Nanobody swaps against an isochorismatase family protein

The target is an isochorismatase family protein from Fusobacterium nucleatum subsp. polymorphum: MQHFSRDEKGLLFKEEDREFQNGFEPLRNEIVFQKNVNSAFIGTGLEKYLKDNSIDTLFIVGVSLPHCVSTTVRMASNLGFDITLIEDATISFEITDYFTGEKLSPEDVHRYNISALNEEFCKVINTEAFLNNY

Our starting nanobody, numbered sequentially along its chain, is: QVQLVESGGGLVQAEGSLRLSCLVSGDVLSNARMGWYRQAPGKQREFVARIYSSGRTQYADSVRGRFTISKDNSKKTLYLQMGSLQPEDTAVYYCRLNDLGIYWGQGTQVTVSS

Computed backbone of the complex, before any changes:
């Protein structure tokens, strides 16, 4: 999962599993720790860093859209940041429909999860719009 | 090409009310995400309120229940109704728009006397 920010107070960054770790200088089993954190904000010091640098606008990308990306967008919005999600720089995977047991295509998973976030927690754009305007 | 012009600031006594306006001009198609931020002397600019094109609103905890953000799309105007004002609300208030670009107004001073 990646974050981009592009105003005078913004920050561009890529969010990965290692970026979710909080303060470990001697390494522990990083894979196990990262599996317990699905948000860029929990245990990372990210909120403090952004506020200390007066960054109020975030552009978010990464994998997977329904899970880590969605969680990060929702938390950042609730913390008062202005969030733009670059939808074609995120990925959704096939999942099993809870009600039918049938597979839901990656495209449908993406469409519905993007739609649930847009205009509620963030503004959704694509890469072309981002590059041409920011 | 997009311009934001705030108005309605001024001096008000504590517990008073004030309404800020932000007129949007230029090539803004519609449904832009808009908001208010403020900067008090010696402090960093902070988020106050935001309204999405859907009509959903968000508020900073410090103003929740006292301030109301709204917009009138036909007039291209964003509003901030501020009630129960306290000296701690003294700041320059900025209108902000994010729609394929980030735009700020020049700000309007709100001063709340005790």
């Amino acid at each position: 999962m990646q974050h981009f920010s592009r105003d005078e107070k913004g920050l561009l960054f890529k969010e990965e599993d290692r970026e979710f770790q909080n303060g470990f200088e001697p390494l522990r089993n990083e894979i196990v720790f990262q599996k317990n954190v699905n948000s860029a904000f929990i245990g990372t010091g990210l909120e403090k860093y952004l506020k200390d640098n007066s960054i109020d606008t975030l552009f978010i990308v990464g994998v997977s859209l329904p899970h880590c990306v969605s969680t990060t967008v929702r938390m950042a919005s609730n913390l008062g940041f202005d969030i733009t999600l670059i939808e074609d720089a995120t990925i959704s995977f096939e999942i099993t429909d809870y009600f039918t047991g049938e597979k839901l295509s990656p495209e449908d998973v993406h469409r519905y999860n993007i739609s649930a976030l847009n205009e509620e927690f963030c503004k959704v754009i694509n890469t072309e719009a981002f590059l041409n305007n920011y | 090409q997009v311009q934001l012009v705030e108005s309605g600031g001024g001096l008000v006594q504590a517990e008073g009310s004030l309404r800020l306006s932000c007129l949007v001009s230029g090539d803004v198609l519609s449904n832009a995400r808009m908001g208010w931020y403020r900067q008090a002397p010696g402090k960093q600019r902070e988020f106050v309120a935001r309204i999405y094109s859907s009509g959903r609103t968000q508020y900073a905890d410090s103003v929740r229940g006292r301030f109301t953000i709204s917009k009138d799309n036909s007039k291209k105007t964003l509003y901030l109704q501020m009630g129960s004002l306290q000296p701690e609300d003294t700041a320059v208030y900025y209108c902000r728009l994010n729609d394929l670009g980030i735009y700020w107004g020049q700000g309007t001073q709100v001063t709340v006397s005790s």

All structures and binding effects here are predicted from modelled interfaces, and none is measured.

We begin with two binder swaps, Tyr52→Phe and Asn98→Trp. Tyr52 rests against the target's Glu119 and Cys122, while Asn98 hydrogen bonds to its Asp82 and Tyr134. Predicted affinity decreases sharply, so we keep the start. No reliable pose emerges. Tryptophan may be too bulky for this polar spot, though either swap could contribute.

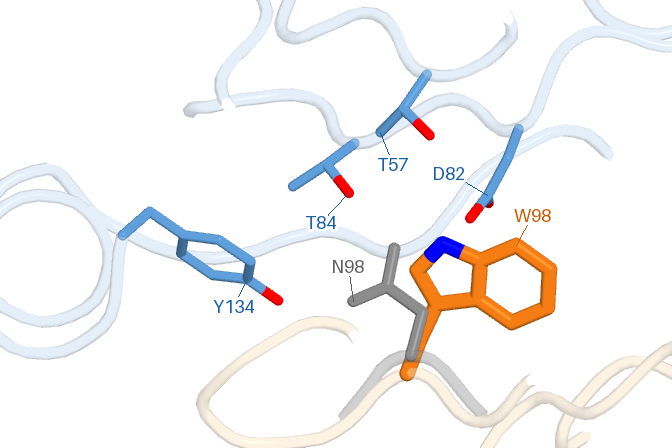
Asn98→Trp on the earlier pose, with the old side chain gray, the new orange, and target Thr57, Asp82, Thr84 and Tyr134 blue. Each close-up shows one of several predicted models, with close polar atoms joined by dashes; the text goes by what most predictions agree on, which may be fewer bonds.

Next come Ser53→Glu and Arg96→Asn. The serine hydrogen bonds to target Glu119; the arginine bonds to target Thr57 and forms a salt bridge with Asp82. Predicted binding is improved, making this the running best. Yet Glu53 puts like charge beside target Glu119, and Asn96 only grazes Asp82, so their contacts don't explain the gain. A new salt bridge from binder Arg50 to target Asp82 may compensate.

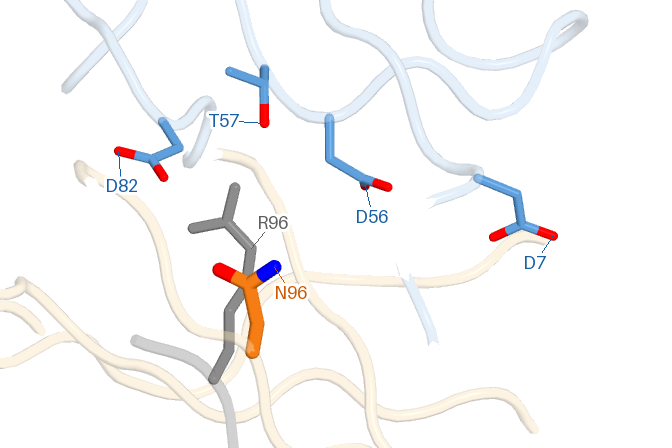
Arg96→Asn beside target Asp56, Thr57 and Asp82.

Now take Tyr52→Phe alone, where the ring lies against target Glu119 and Cys122. This design scores below the running best. Phenylalanine keeps only the Glu119 contact, suggesting that tyrosine's hydroxyl helps seat the ring along this target loop.

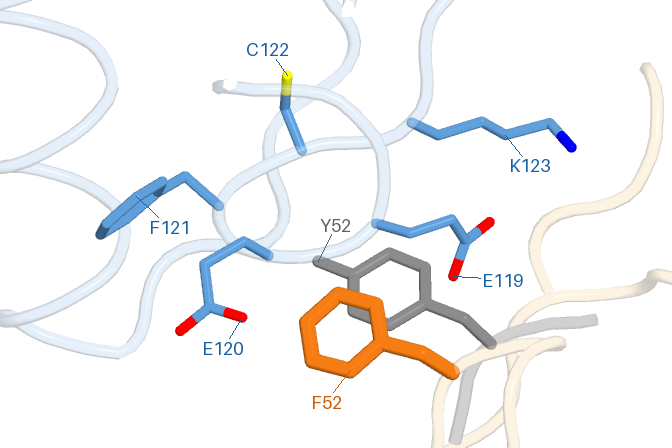
Tyr52→Phe beside target residues Glu119 through Lys123.

The next design combines Gln58→Asn, Asn96→Arg and Leu100→Tyr. Gln58 hydrogen bonds to target Ser77, Asn96 grazes target Asp82, and Leu100 brushes target Arg6, Asn133 and Tyr134. Predicted affinity increases, and all three carry forward. Asn58 and Tyr100 make only faint contacts, but the restored Arg96 bridges to target Asp56 and Asp82 and bonds to Thr57. Positive charge between two acids is a plausible benefit, although this design doesn't isolate it.

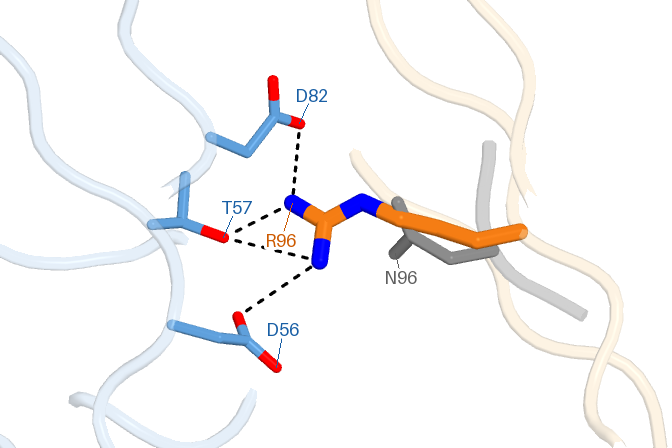
Asn96→Arg among target Asp56, Thr57 and Asp82.

Consider Tyr52→His with Ile102→Met. The tyrosine touches target Glu119, Cys122 and Lys123, and the isoleucine touches target Lys9, Thr57 and Tyr134. The pair is predicted to be very harmful. The binder cannot be placed with confidence, so there are no new contacts to read. Reshaping two packing side chains at once may unseat it.

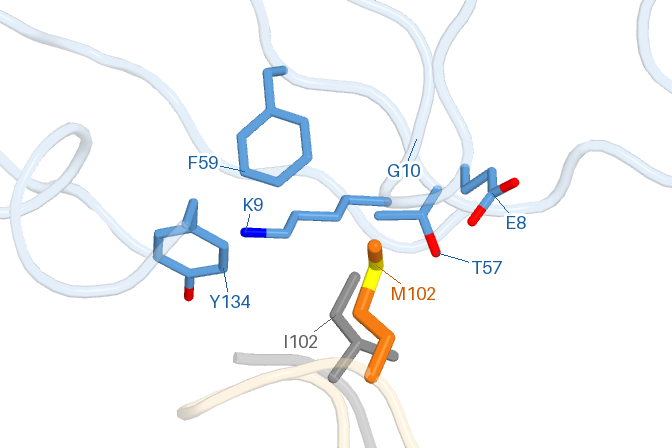
Ile102→Met near target Lys9, Thr57 and Tyr134.

What about Arg33→Gln? This CDR1 arginine forms a salt bridge with target Asp82, bonds to the target's Ile83 backbone and Thr84, and leans on its Lys123. The swap is expected to reduce affinity. Glutamine manages just a hydrogen bond to Asp82, probably because it lacks the charge and reach to engage the whole strand.

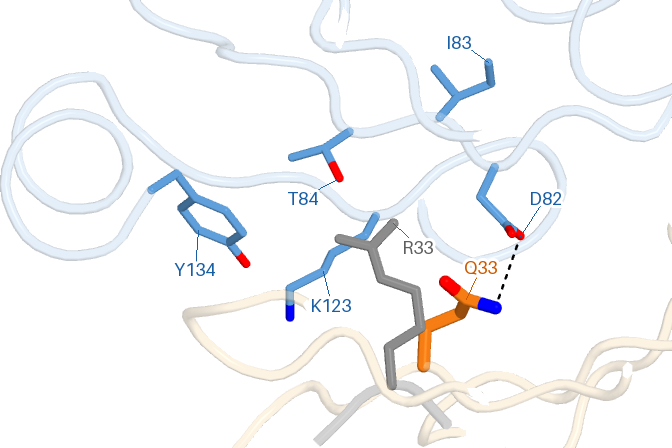
Arg33→Gln facing target Asp82, Ile83, Thr84 and Lys123.

We turn to Arg56→Asn, Asn98→Lys and Ile102→Ala. Arg56 touches target Glu119 and pairs with Glu120, Asn98 bonds to target Asp82 and Tyr134, and Ile102 meets target Lys9, Thr57 and Tyr134. Predicted binding is greatly reduced. Asn56 bonds to the target's Glu119 backbone, Lys98 turns to its Thr57, and Ala102 touches its Glu8. Binder Arg33 loses its salt bridge and Arg96 its hydrogen bond, so perhaps the combination disturbs the network around target Asp82.

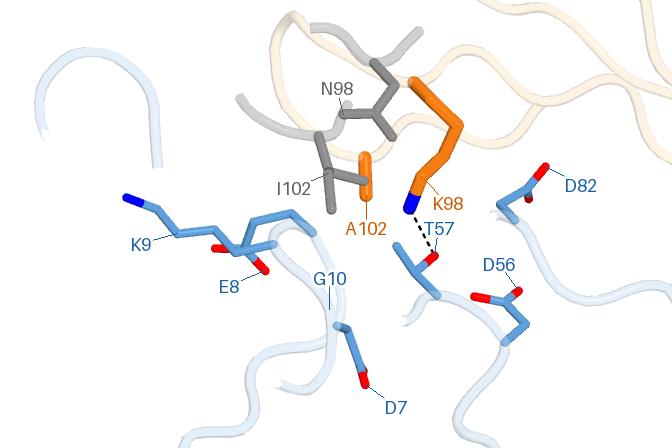
Asn98→Lys and Ile102→Ala near target Glu8, Thr57 and Asp82.

Another design joins Tyr52→Arg, Asp99→Asn and Tyr100→Ser. Beforehand, Tyr52 lies on target Glu119, Cys122 and Lys123, the Asp99 backbone bonds to target Tyr134, and Tyr100 skims target Asn133. It scores far below the running best. The binder shifts: Arg52 bonds to target Ser77 and the Phe81 and Phe121 backbones, Asn99 has no lasting partner, and Ser100 meets target Asn133. The altered seating may be the cost, but we can't assign it to one swap.

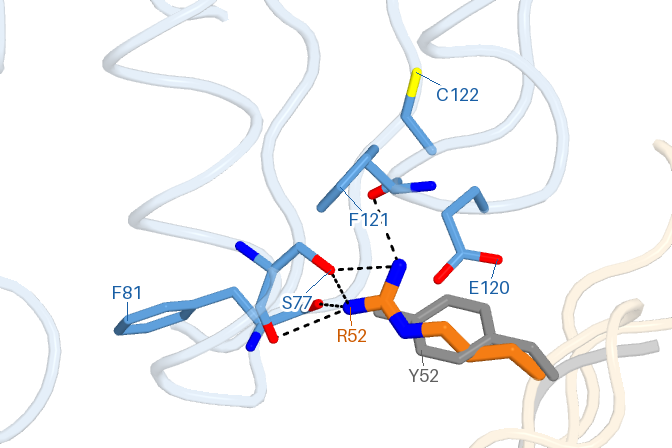
Tyr52→Arg near target Ser77, Phe81 and Phe121, with the old binder overlaid on the new pose.

Here is Arg56→Asn by itself, replacing the arginine that touches target Glu119 and forms a salt bridge with Glu120. It is expected to enhance affinity, and becomes the running best. Asparagine hydrogen bonds to the target's Glu119 backbone and to Glu120, while binder Tyr52 gains a bond to the target's Cys122 backbone. A shorter polar side chain seems to let CDR2 fit this loop better. The earlier loss alongside Lys98 and Ala102 therefore probably involved one or both of those companions.

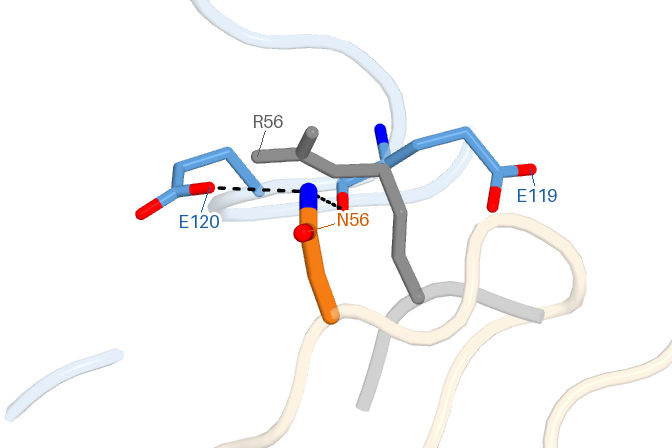
Arg56→Asn beside target Glu119 and Glu120.

From there we try Arg33→Lys, Tyr52→Arg and Arg96→Lys. Arg33 engages target Asp82 through Thr84 and Lys123; Tyr52 covers target Glu119, Glu120 and Cys122; Arg96 holds target Asp56, Thr57 and Asp82. There is a large decrease in predicted affinity. Both lysines keep the salt bridges, and Arg52 adds one to target Glu120 while leaving Cys122. Apparently, matching charges is not enough without the right shapes.

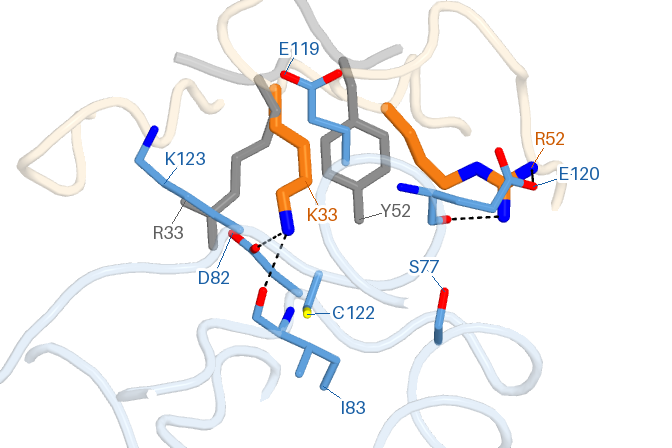
Tyr52→Arg and Arg33→Lys near target Asp82, Ile83, Glu120 and Cys122.

In CDR3, we pair Asn98→Asp with Tyr100→Phe. Asn98 bonds to target Asp82, and Tyr100 by now lies across target Ile125, Ala129, Asn133 and Tyr134. Together they are predicted to be harmful. Asp98 trades its old partner for target Lys123 and Tyr134, and Phe100 retains only Ala129 and Asn133. Repulsion from target Asp82, poorer ring packing, or both could be responsible.

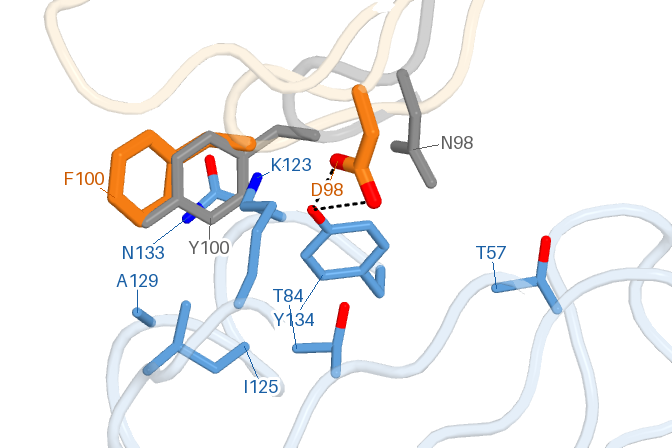
Tyr100→Phe and Asn98→Asp near target Lys123, Ile125, Ala129, Asn133 and Tyr134.

Met34→Leu changes a CDR1 residue with no persistent target contact. Predicted binding is essentially unchanged, and we keep methionine. Leucine also stays out of the interface, which probably explains the tolerance, although some contacts elsewhere rearrange.

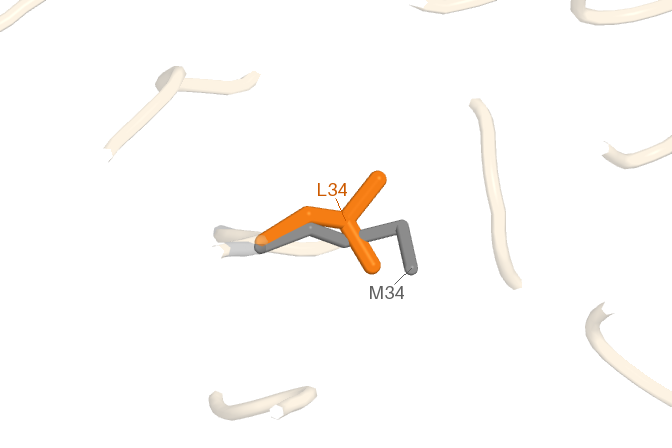
Met34→Leu, with the old binder overlaid on the new pose and no target residue near enough to draw.

Now come Arg50→Tyr, Ser54→Asn and Ile102→Gln. Arg50 bonds to the target's Gly80 and Phe81 backbones and touches Asp82, Ser54 hydrogen bonds with target Glu119, and Ile102 rests on target Thr57. This design is expected to reduce affinity greatly. It yields no trustworthy pose, so the cause is uncertain; it may disrupt several separate footholds.

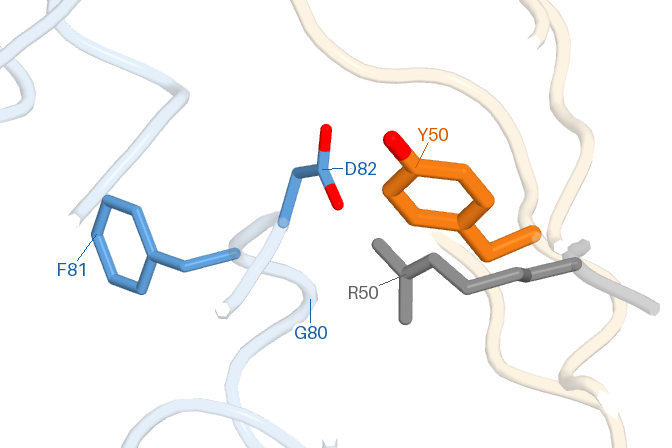
Arg50→Tyr beside target Gly80, Phe81 and Asp82.

With Leu29→Phe, we replace a side chain that only brushes target Asn133. The swap is predicted to be harmless but brings no gain, so leucine stays. The ring finds no regular partner, suggesting that this position is peripheral.

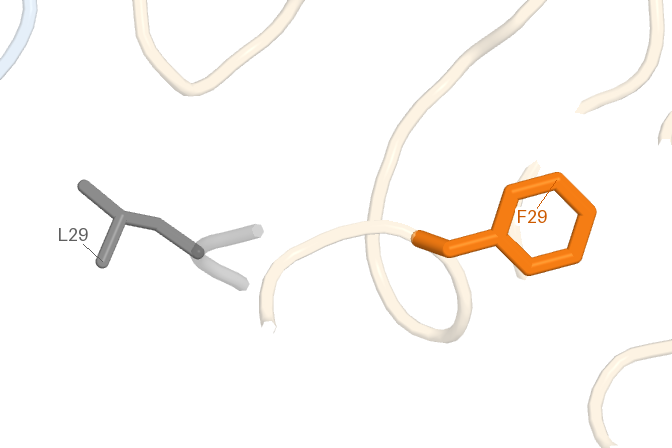
Leu29→Phe, with the old binder laid onto the new pose and no target residue within drawing range.

Tyr52→Gln replaces the ring that covers target Glu119, Glu120 and Cys122 and bonds to the Cys122 backbone. Predicted affinity decreases. Glutamine bonds to target Ser77 instead, and binder Arg33 loses target Thr84 and Lys123. A polar tip seems a poor substitute without the ring's broad surface.

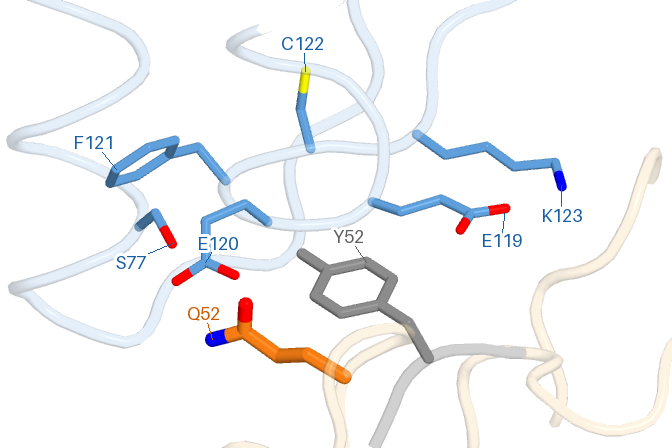
Tyr52→Gln near target Ser77, Glu119, Glu120 and Cys122.

Next is Arg33→Lys alone, at the position contacting target Asp82, Ile83, Thr84 and Lys123. The design scores below the running best. Lysine keeps all those partners, so its contacts don't explain the drop, though binder Arg50 stops touching target Asp82. Arginine's flat guanidinium group may offer better bonding geometry.

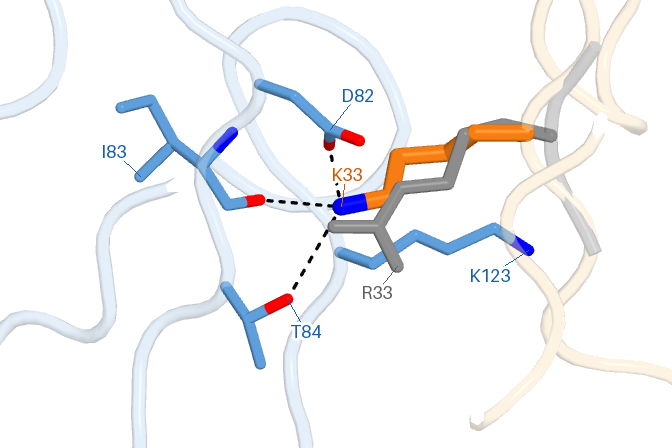
Arg33→Lys facing target Asp82, Ile83, Thr84 and Lys123.

Tyr52→Val puts a small branched side chain where tyrosine meets target Glu119, Glu120 and Cys122. Predicted binding is reduced. Valine hardly reaches the two glutamates, the binder moves, and its Arg33 loses the bonds to target Ile83 and Thr84. The tyrosine may thus help position its neighbours too.

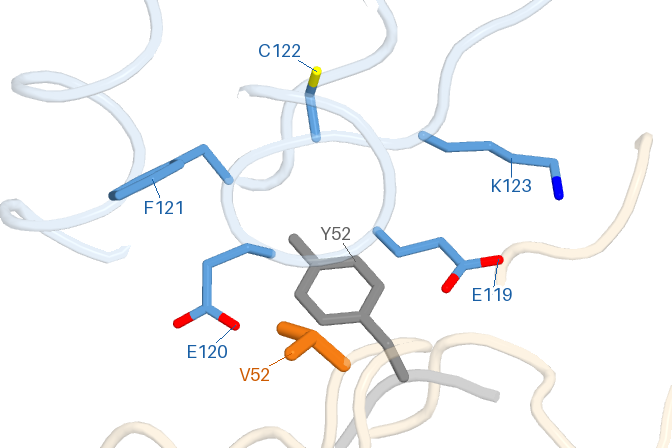
Tyr52→Val beside target residues Glu119 through Lys123.

Take Asn31→Trp, Asn56→His and Tyr100→Leu together. Asn31 touches target Lys123, Asn56 bonds to target Glu119 and Glu120, and Tyr100 covers target Ile125, Ala129, Asn133 and Tyr134. Predicted affinity decreases steeply. The Trp31 backbone bonds to target Lys123, His56 merely rests on target Glu120, and Leu100 keeps target Asn133 plus a backbone bond to Tyr134. Lost CDR2 hydrogen bonds and thinner CDR3 packing may both contribute.

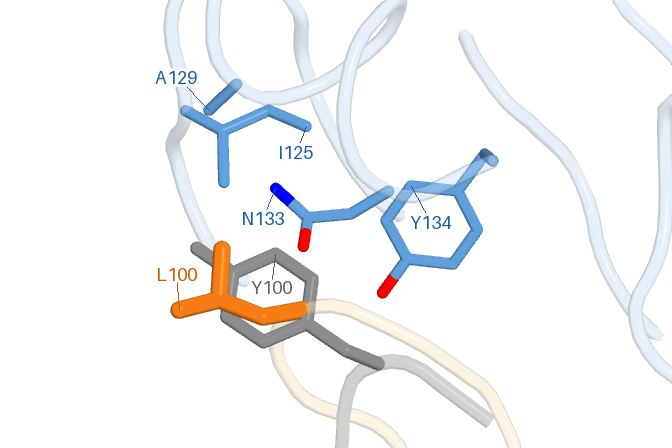
Tyr100→Leu near target Ile125, Ala129, Asn133 and Tyr134.

The overall best design carries Ser53→Glu, Arg56→Asn, Gln58→Asn and Leu100→Tyr, with Arg96 restored. It scores far above the start and has a confidently predicted interface: QVQLVESGGGLVQAEGSLRLSCLVSGDVLSNARMGWYRQAPGKQREFVARIYESGNTNYADSVRGRFTISKDNSKKTLYLQMGSLQPEDTAVYYCRLNDYGIYWGQGTQVTVSS

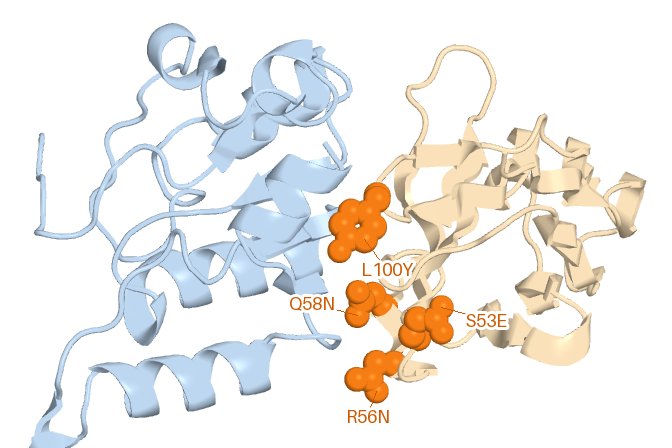
The whole final complex, with the target pale blue, the binder pale orange, and side chains differing from the start as orange spheres.

So what does this target want? The predictions favor a polar network around its Asp82, carried by binder Arg33, Arg50, Arg96 and Asn98. The evidence is most direct at position 33, where arginine scores above both lysine and glutamine; the others change only in combinations. Along the target's loop from Glu119 to Cys122, they favor binder Tyr52, with both ring and hydroxyl, and a short, polar asparagine over arginine at 56, with Ser54 supplying further hydrogen bonds.

Binder Tyr100 and Ile102 add modelled packing, although their separate contributions are untested, as are those of Glu53 and Asn58. Positions 29 and 34 tolerate the hydrophobic swaps tried without benefit. The predictions advise against replacing Tyr52 or Arg33, are unfavorable to combinations that put bulk or charge at 98, and warn against assuming that an extra salt bridge will repay a loss of fit.